The target was a transposase IS200-like domain-containing protein from Acidobacteriaceae, possibly a single domain of the full protein. Its site consisted of helical surfaces and the loops beside them, and the binder was a 92-residue minibinder.

Target sequence: MFLAPQELRTYFITTVTADRHRLFQLDRNATLLLNILETHRLKQTYALHAFVLMPDHVHLLLTPSPLISLEKSMQLIKGGFSFQLKSGKEVWARSYDSRRIEDRESFLNHETYTHLNPVKSKLSPTPAAYPYSSAALPHRTDPPPSHFR

Starting binder sequence: MKKSKELKEKLEKMIEIIKELIEILSEYLEYSFLSPEDLEELKERAKEFEEELKNAKDDEEKLEEIKYIIKATLEFIFINIEDVIIYKKQQQ

Co-folded model of the target and the binder:
Amino acid sequence: MFLAPQELRTYFITTVTADRHRLFQLDRNATLLLNILETHRLKQTYALHAFVLMPDHVHLLLTPSPLISLEKSMQLIKGGFSFQLKSGKEVWARSYDSRRIEDRESFLNHETYTHLNPVKSKLSPTPAAYPYSSAALPHRTDPPPSHFR
Amino acid sequence: MKKSKELKEKLEKMIEIIKELIEILSEYLEYSFLSPEDLEELKERAKEFEEELKNAKDDEEKLEEIKYIIKATLEFIFINIEDVIIYKKQQQ
């Protein structure tokens, strides 16, 4: 019996820091979040296809494991970051935006959007030159789900 | 009535709850998303909270900052306790 591809759902996520504080201008903070993302990727909590840490927000393109909800995945990422950061203030805005990716064209468009974001924001001359992006860190990503290839 | 005293007493109770939850997580670490290093960080954090609370005395701004750190710590613990609870229910 072949399991239907829609049981694996890929999401494009945008989450914003509280009051749009520019937390990720500090390399220590960006590195902390990148390591949390990698830790959970290696544990197979989710497959991580693309990411970028902009100064005040984050874009992720990920597919949670079948046994783990998107909400749990986001709690592990955002809650883990807040715990390790030791901030005396709110860290994240109350919620995040999620968009289900339903086909290959949308997947490729969102991957491209993620990698181009620092260039369009004038933070980097090329996608690969921005250090907190999967364009610079391709070894910290997973292949697209098979139904998007 | 002194708001800082009430906040400090609340935070002291939250630290005791954190300590108790850490013991549960320690016993069932393999059923959570925590590493042994995360568990040691939690134990050290609880000790730091006690010292920071003493040093803050009645400073409401410092107590408020400590509150956010304690809340983030408790939230992180609860994220991982959820998995332990699921495991325990499956053993029944």

All structures and outcomes were computed, so statements about binding are predictions without affinity measurements behind them. Each candidate carried replacements in the binder and was compared with the reference, the best design up to that point, initially the starting sequence.

The first candidate combined R45E and Y68Q. Binder Arg45, in helix 2, had packed against target Phe83 and Lys86 and hydrogen-bonded to the Phe83 backbone; Tyr68, in helix 3, had lain against target Gly88, Lys89 and Glu90. Computed binding went down sharply. Glu45 kept only Lys86, Gln68 lost Glu90, and the salt bridge from binder Glu48 to target Lys86 disappeared. Removing the like charge beside Lys86 apparently could not offset these losses.

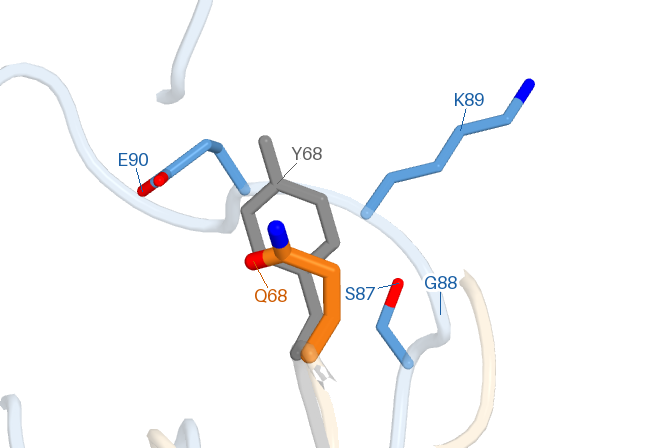
Y68Q beside target Ser87, Gly88, Lys89 and Glu90, with the old side chain gray, the new one orange and target residues blue. Each close-up shows one of several predicted models, with close polar atoms joined by dashes; some don't hold up in repeat predictions, and the text doesn't count them.

F33P was paired with I86D. Phe33, in a binder loop, had touched target Ile68, Lys72 and Leu76 and made a backbone hydrogen bond to Lys43; binder Ile86, in helix 3, had no steady contact. The candidate ranked far lower, and no reliable binding pose emerged. Proline restricts the backbone and lacks an amide hydrogen, which may have disturbed the loop.

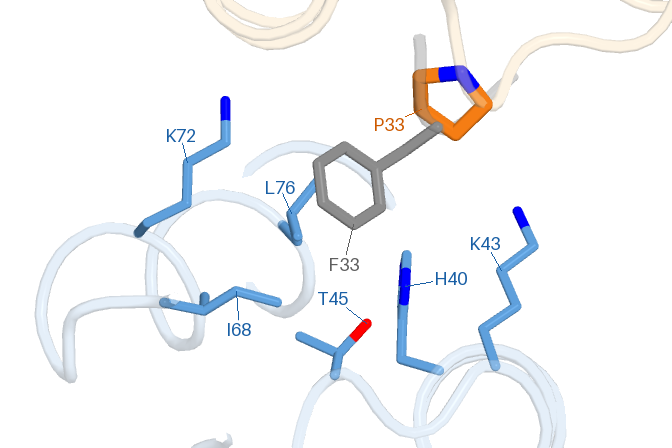
F33P with target His40, Lys43, Ile68 and Leu76.

E41D and R45I altered the two helix 2 residues Glu41 and Arg45, both resting on target Phe83. This pair was inferior by the score. The shorter Asp41 lost steady contact. Ile45 still packed against target Phe83 and Lys86 but could not supply arginine's hydrogen bond, and the binder's Glu48 salt bridge again vanished, suggesting that packing alone was insufficient here.

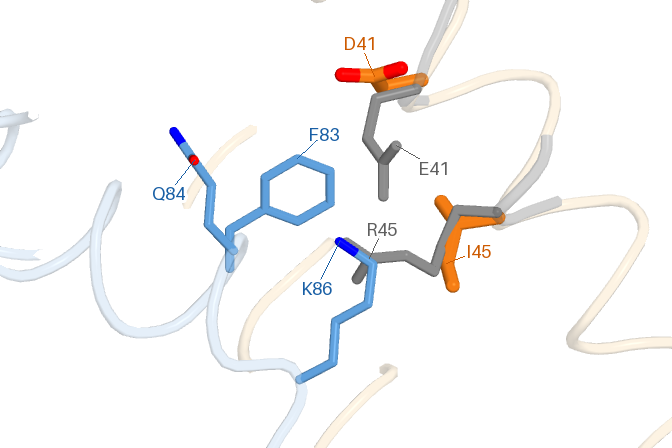
R45I and E41D near target Phe83, Gln84 and Lys86.

E41M, Y68N and F76Y came together. Glu41 had touched target Phe83, Tyr68 the target's Gly88 loop, and Phe76, in helix 3, target Gly80 and Phe83. Computed binding went up, and this candidate became the reference. Met41 reached target Gln84 as well as Phe83, Asn68 hydrogen-bonded to the Gly88 backbone, and Tyr76 extended to Gly79. Binder Ile69 also gained target Gly88. Glycines leave backbone exposed, which plausibly suited both a flat ring and a small amide, although no single replacement could be credited.

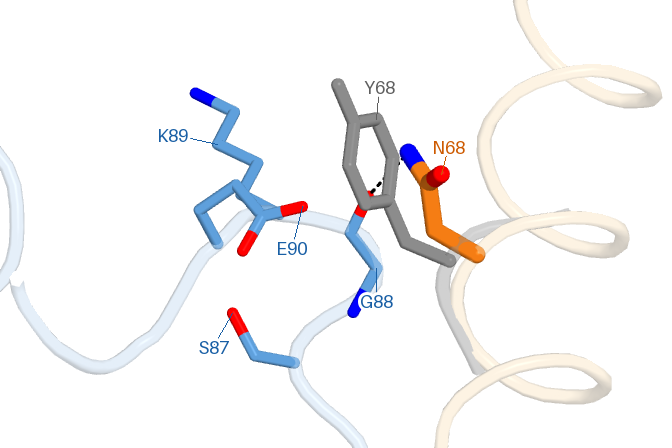
Y68N beside target Ser87, Gly88, Lys89 and Glu90.

I69E and Y76T replaced two helix 3 residues: Ile69, packed against target Lys86 and Gly88, and Tyr76, covering target Gly79, Gly80 and Phe83. The result was far inferior by the score and could not be placed with confidence. Threonine was probably too small to cover the glycines, while glutamate brought charge to a packing position.

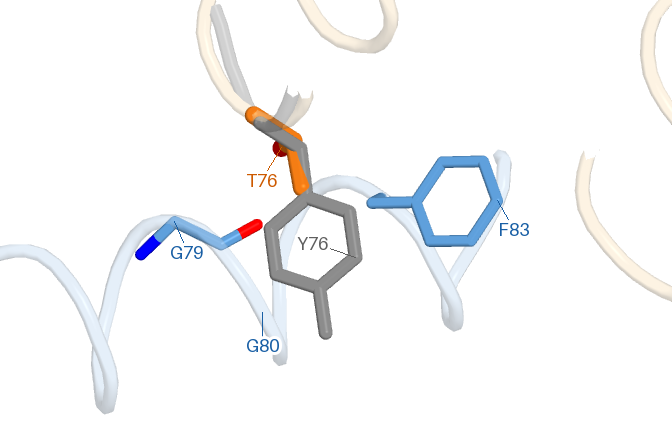
Y76T laid onto the reference pose, with target Gly79, Gly80 and Phe83.

The next candidate carried F33H, M41R and I69E. Phe33 had touched target Ile68, Lys72 and Leu76, Met41 target Phe83 and Gln84, and Ile69 target Lys86 and Gly88. It ranked much lower. His33 held only target Lys43 and Leu76, Arg41 kept methionine's partners, and Glu69 added backbone hydrogen bonds to target Ser87 and Gly88. However, binder Arg45 lost its hydrogen bond and Tyr76 lost target Gly79, so the new bonds may have come at the cost of the central fit.

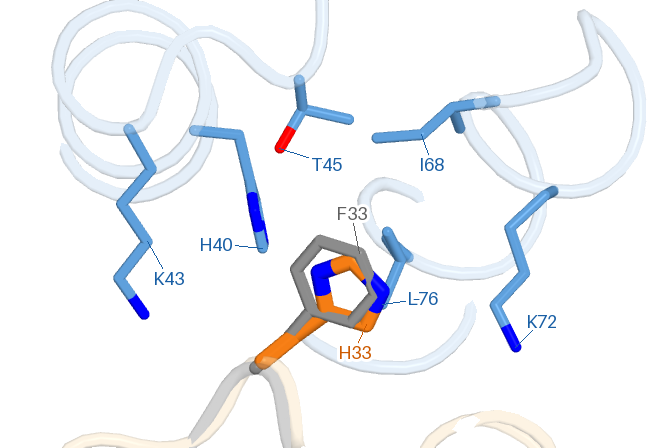
F33H with target Lys43, Ile68, Lys72 and Leu76.

F33D and T73Y changed the loop phenylalanine near target Leu76 and a helix 3 threonine touching target Phe83. Computed binding fell steeply, leaving the pose uncertain. Tyrosine may have crowded the space around Phe83, but its effect could not be separated from that of aspartate.

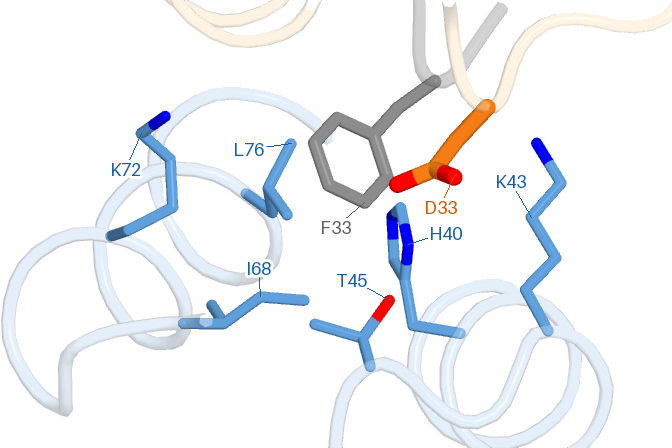
F33D with target His40, Lys43, Thr45 and Leu76.

Y76I was combined with I79E. Tyr76 had covered the target's Gly79 and Gly80, while Ile79, also in helix 3, had packed against target Gln75 and Leu76 and made a backbone hydrogen bond to Lys72. The candidate ranked far below the reference, with no dependable pose. Losing the ring and placing a charge against leucine were both plausible causes.

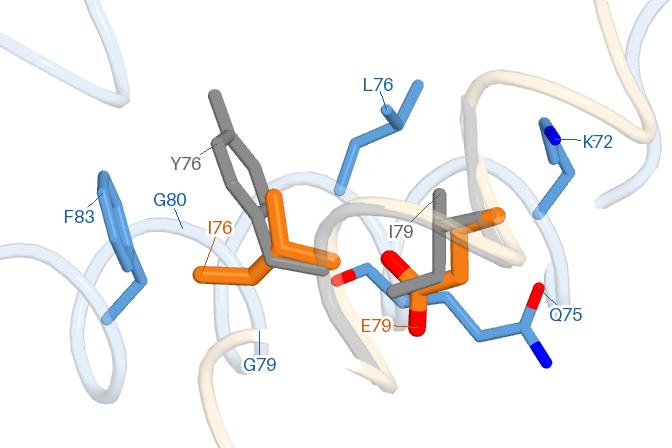
I79E and Y76I laid onto the reference pose, with target Gln75, Leu76, Gly79, Gly80 and Phe83.

A72R, I79L and D83S all lay in helix 3. Ala72 had touched target Ser82, Ile79 target Gln75 and Leu76, and Asp83 had formed a salt bridge with target Lys72. The combination was markedly inferior by the score. Arg72 hydrogen-bonded to the backbone of target Ser87 and Lys89, and Leu79 kept isoleucine's contacts, but Ser83 only grazed Lys72. Binder Arg45 lost its hydrogen bond and Asn68 its packing on target Gly88, suggesting that the bulky arginine had shifted the interface.

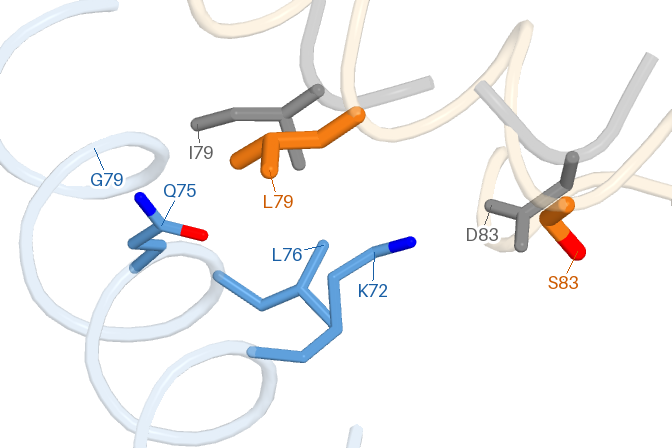
I79L and D83S near target Lys72, Gln75, Leu76 and Gly79.

R45A and Y76F involved Arg45, bonded to the target's Phe83 backbone, and Tyr76, lying over target Gly79, Gly80 and Phe83. Computed binding went down. Ala45 scarcely reached target Phe83, Phe76 lost Gly79, and binder Glu48 lost its salt bridge. That bridge had now disappeared with three different residues at position 45, implying that arginine helped organize this region.

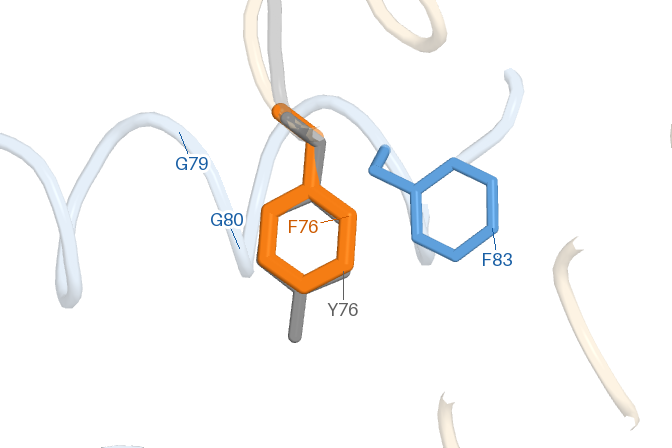
Y76F against target Gly79, Gly80 and Phe83.

F33N, M41G and N68Y replaced binder residues that had contacted target Leu76, Phe83 and Gly88, respectively. This candidate ranked far lower and had no well-defined pose. Glycine removed a packing side chain and tends to weaken helices, and tyrosine displaced a hydrogen-bonding amide; either could have contributed.

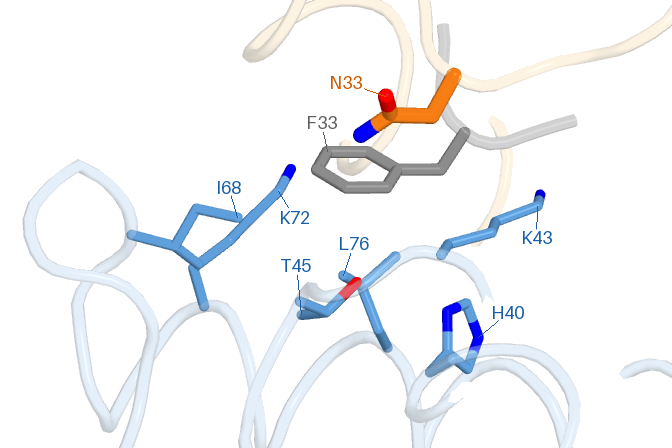
F33N with target His40, Lys43, Thr45 and Leu76.

F33I and E48Q changed Phe33, against target Ile68, Lys72 and Leu76, and Glu48, the helix 2 partner of target Lys86. A large drop in computed binding followed. Ile33 contacted target Lys43 and Leu76, while neutral Gln48 hardly met Lys86. Binder Met41 and Tyr76 also lost contacts. A new salt bridge from binder Lys71 to target Glu90 apparently did not compensate.

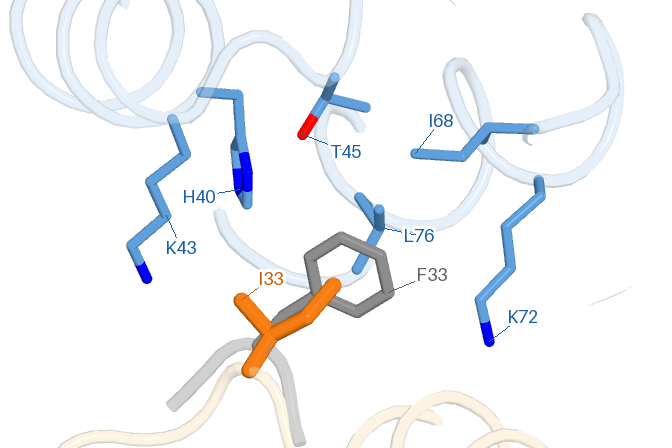
F33I with target Lys43, Ile68, Lys72 and Leu76.

R45K, A72L and E82D altered Arg45 at target Phe83, Ala72 at target Ser82, and Glu82, a helix 3 residue salt-bridged to target Lys72. The candidate was far inferior by the score, and its placement was unreliable. Leucine may have been too large for alanine's position, and the two replacements that preserved charge still changed reach and bonding geometry.

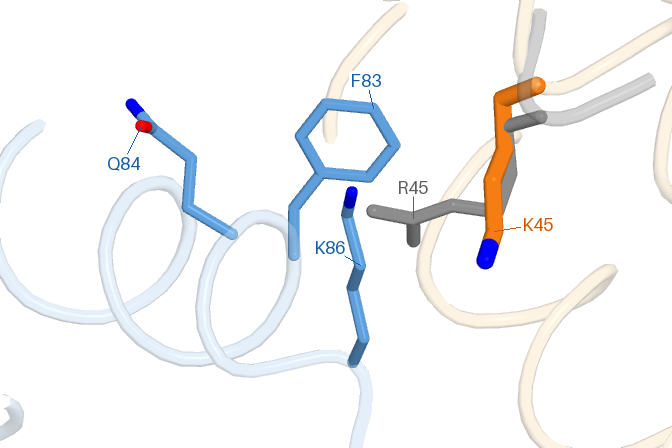
R45K near target Phe83, Gln84 and Lys86.

F33P and R45I were then tested together, at the two binder positions hydrogen-bonded to target Lys43 and Phe83. Computed binding went down greatly, with no trustworthy pose. Both bonds may have been compromised, consistent with the earlier candidates carrying either replacement.

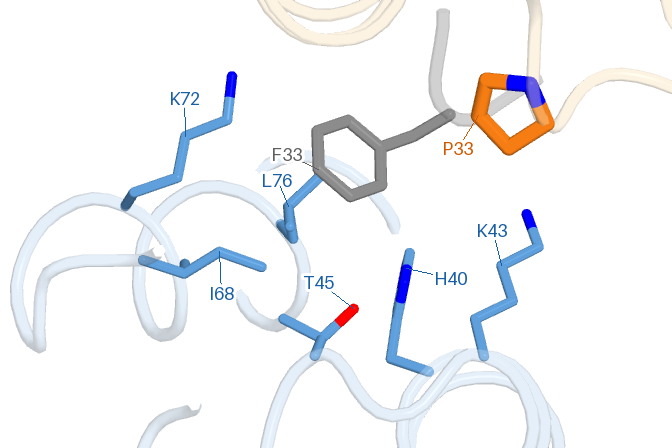
F33P with target His40, Lys43, Ile68 and Leu76.

L34W and N68L replaced Leu34, a loop residue just brushing target Lys43, and Asn68, bonded to the target's Gly88 backbone. The pair ranked much lower. Trp34 found no steady partner, and Leu68 packed against target Gly88 and Lys89 without the hydrogen bond. The exposed backbone seemed to favor a small polar partner.

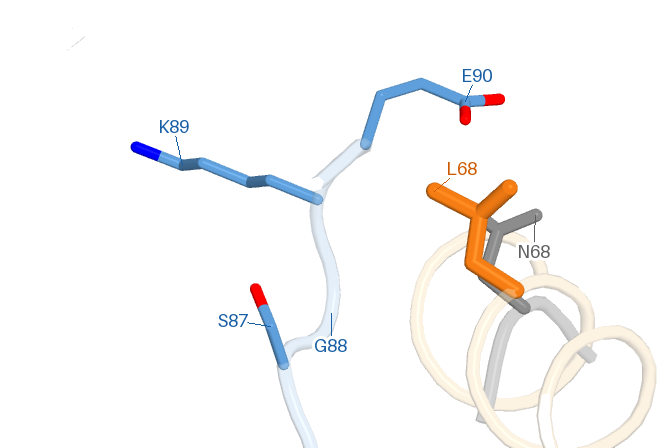
N68L beside target Ser87, Gly88, Lys89 and Glu90.

F33E was paired with D38L. Phe33 had touched target Ile68, Lys72 and Leu76, and Asp38, in helix 2, had only skimmed target Gln84. The candidate was superior by the score and became the reference. Glu33 retained target Leu76 and the backbone bond to Lys43, while Leu38 packed against target Gln84, which binder Met41 no longer touched. An aromatic ring was therefore dispensable at position 33. Leucine's packing or glutamate's charge near Lys43 might explain the gain, but neither was tested alone.

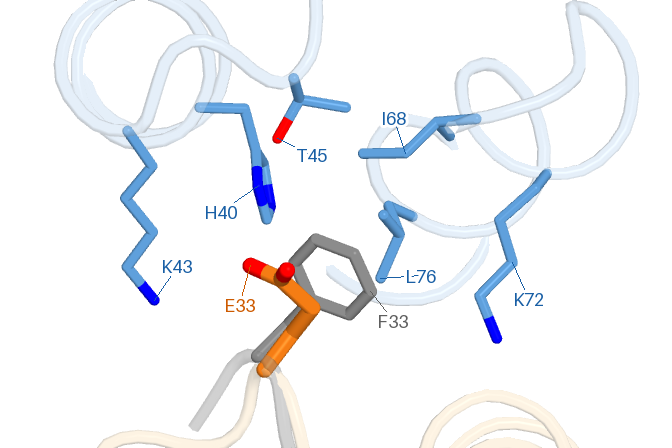
F33E with target His40, Lys43, Thr45 and Leu76.

L42I and D83L changed Leu42, in helix 2 against target Phe83, and Asp83, which by now had little contact with target Lys72. Computed binding went up, and both replacements were kept. Ile42 remained on target Phe83, Leu83 packed against target Leu76, and binder Glu33 gained hydrogen bonds to target His40 and Thr45. Exchanging a weakly engaged charge for nonpolar packing probably helped, though the pair was not separated.

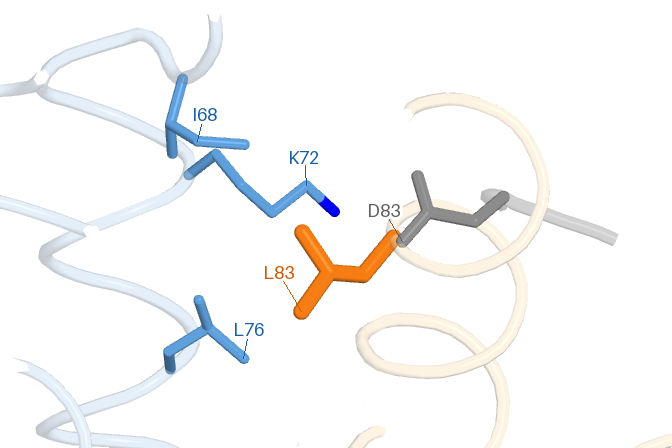
D83L near target Ile68, Lys72 and Leu76.

This candidate was the best overall, ranking far above the start with a confidently predicted interface. It carried F33E, D38L, E41M, L42I, Y68N, F76Y and D83L.

Final binder sequence: MKKSKELKEKLEKMIEIIKELIEILSEYLEYSELSPELLEMIKERAKEFEEELKNAKDDEEKLEEIKNIIKATLEYIFINIELVIIYKKQQQ

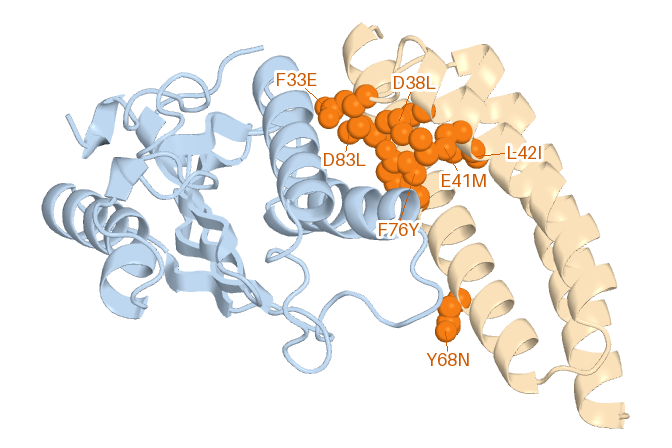
The final complex, with the target pale blue, the binder pale orange and side chains differing from the start as orange spheres.

The predictions favored enclosing target Phe83 with binder Met41, Ile42, Thr73 and Tyr76, the tyrosine ring also covering target Gly79 and Gly80. They favored Arg45 for bonding to the Phe83 backbone, with binder Glu48 and Glu52 pairing with target Lys86. The target's Gly88 loop was best served by a small amide at binder position 68 and isoleucine at 69. Nonpolar binder residues 79 and 83 suited target Leu76, as did Leu38 for target Gln84, while binder Glu82 met target Lys72 and Glu33 met target His40, Lys43 and Thr45. Although replacements were always tested in groups, the predictions argued against replacing binder Arg45, enlarging Ala72 or Thr73, removing the ring at 76, placing charge at 69 or 79, or putting proline at 33.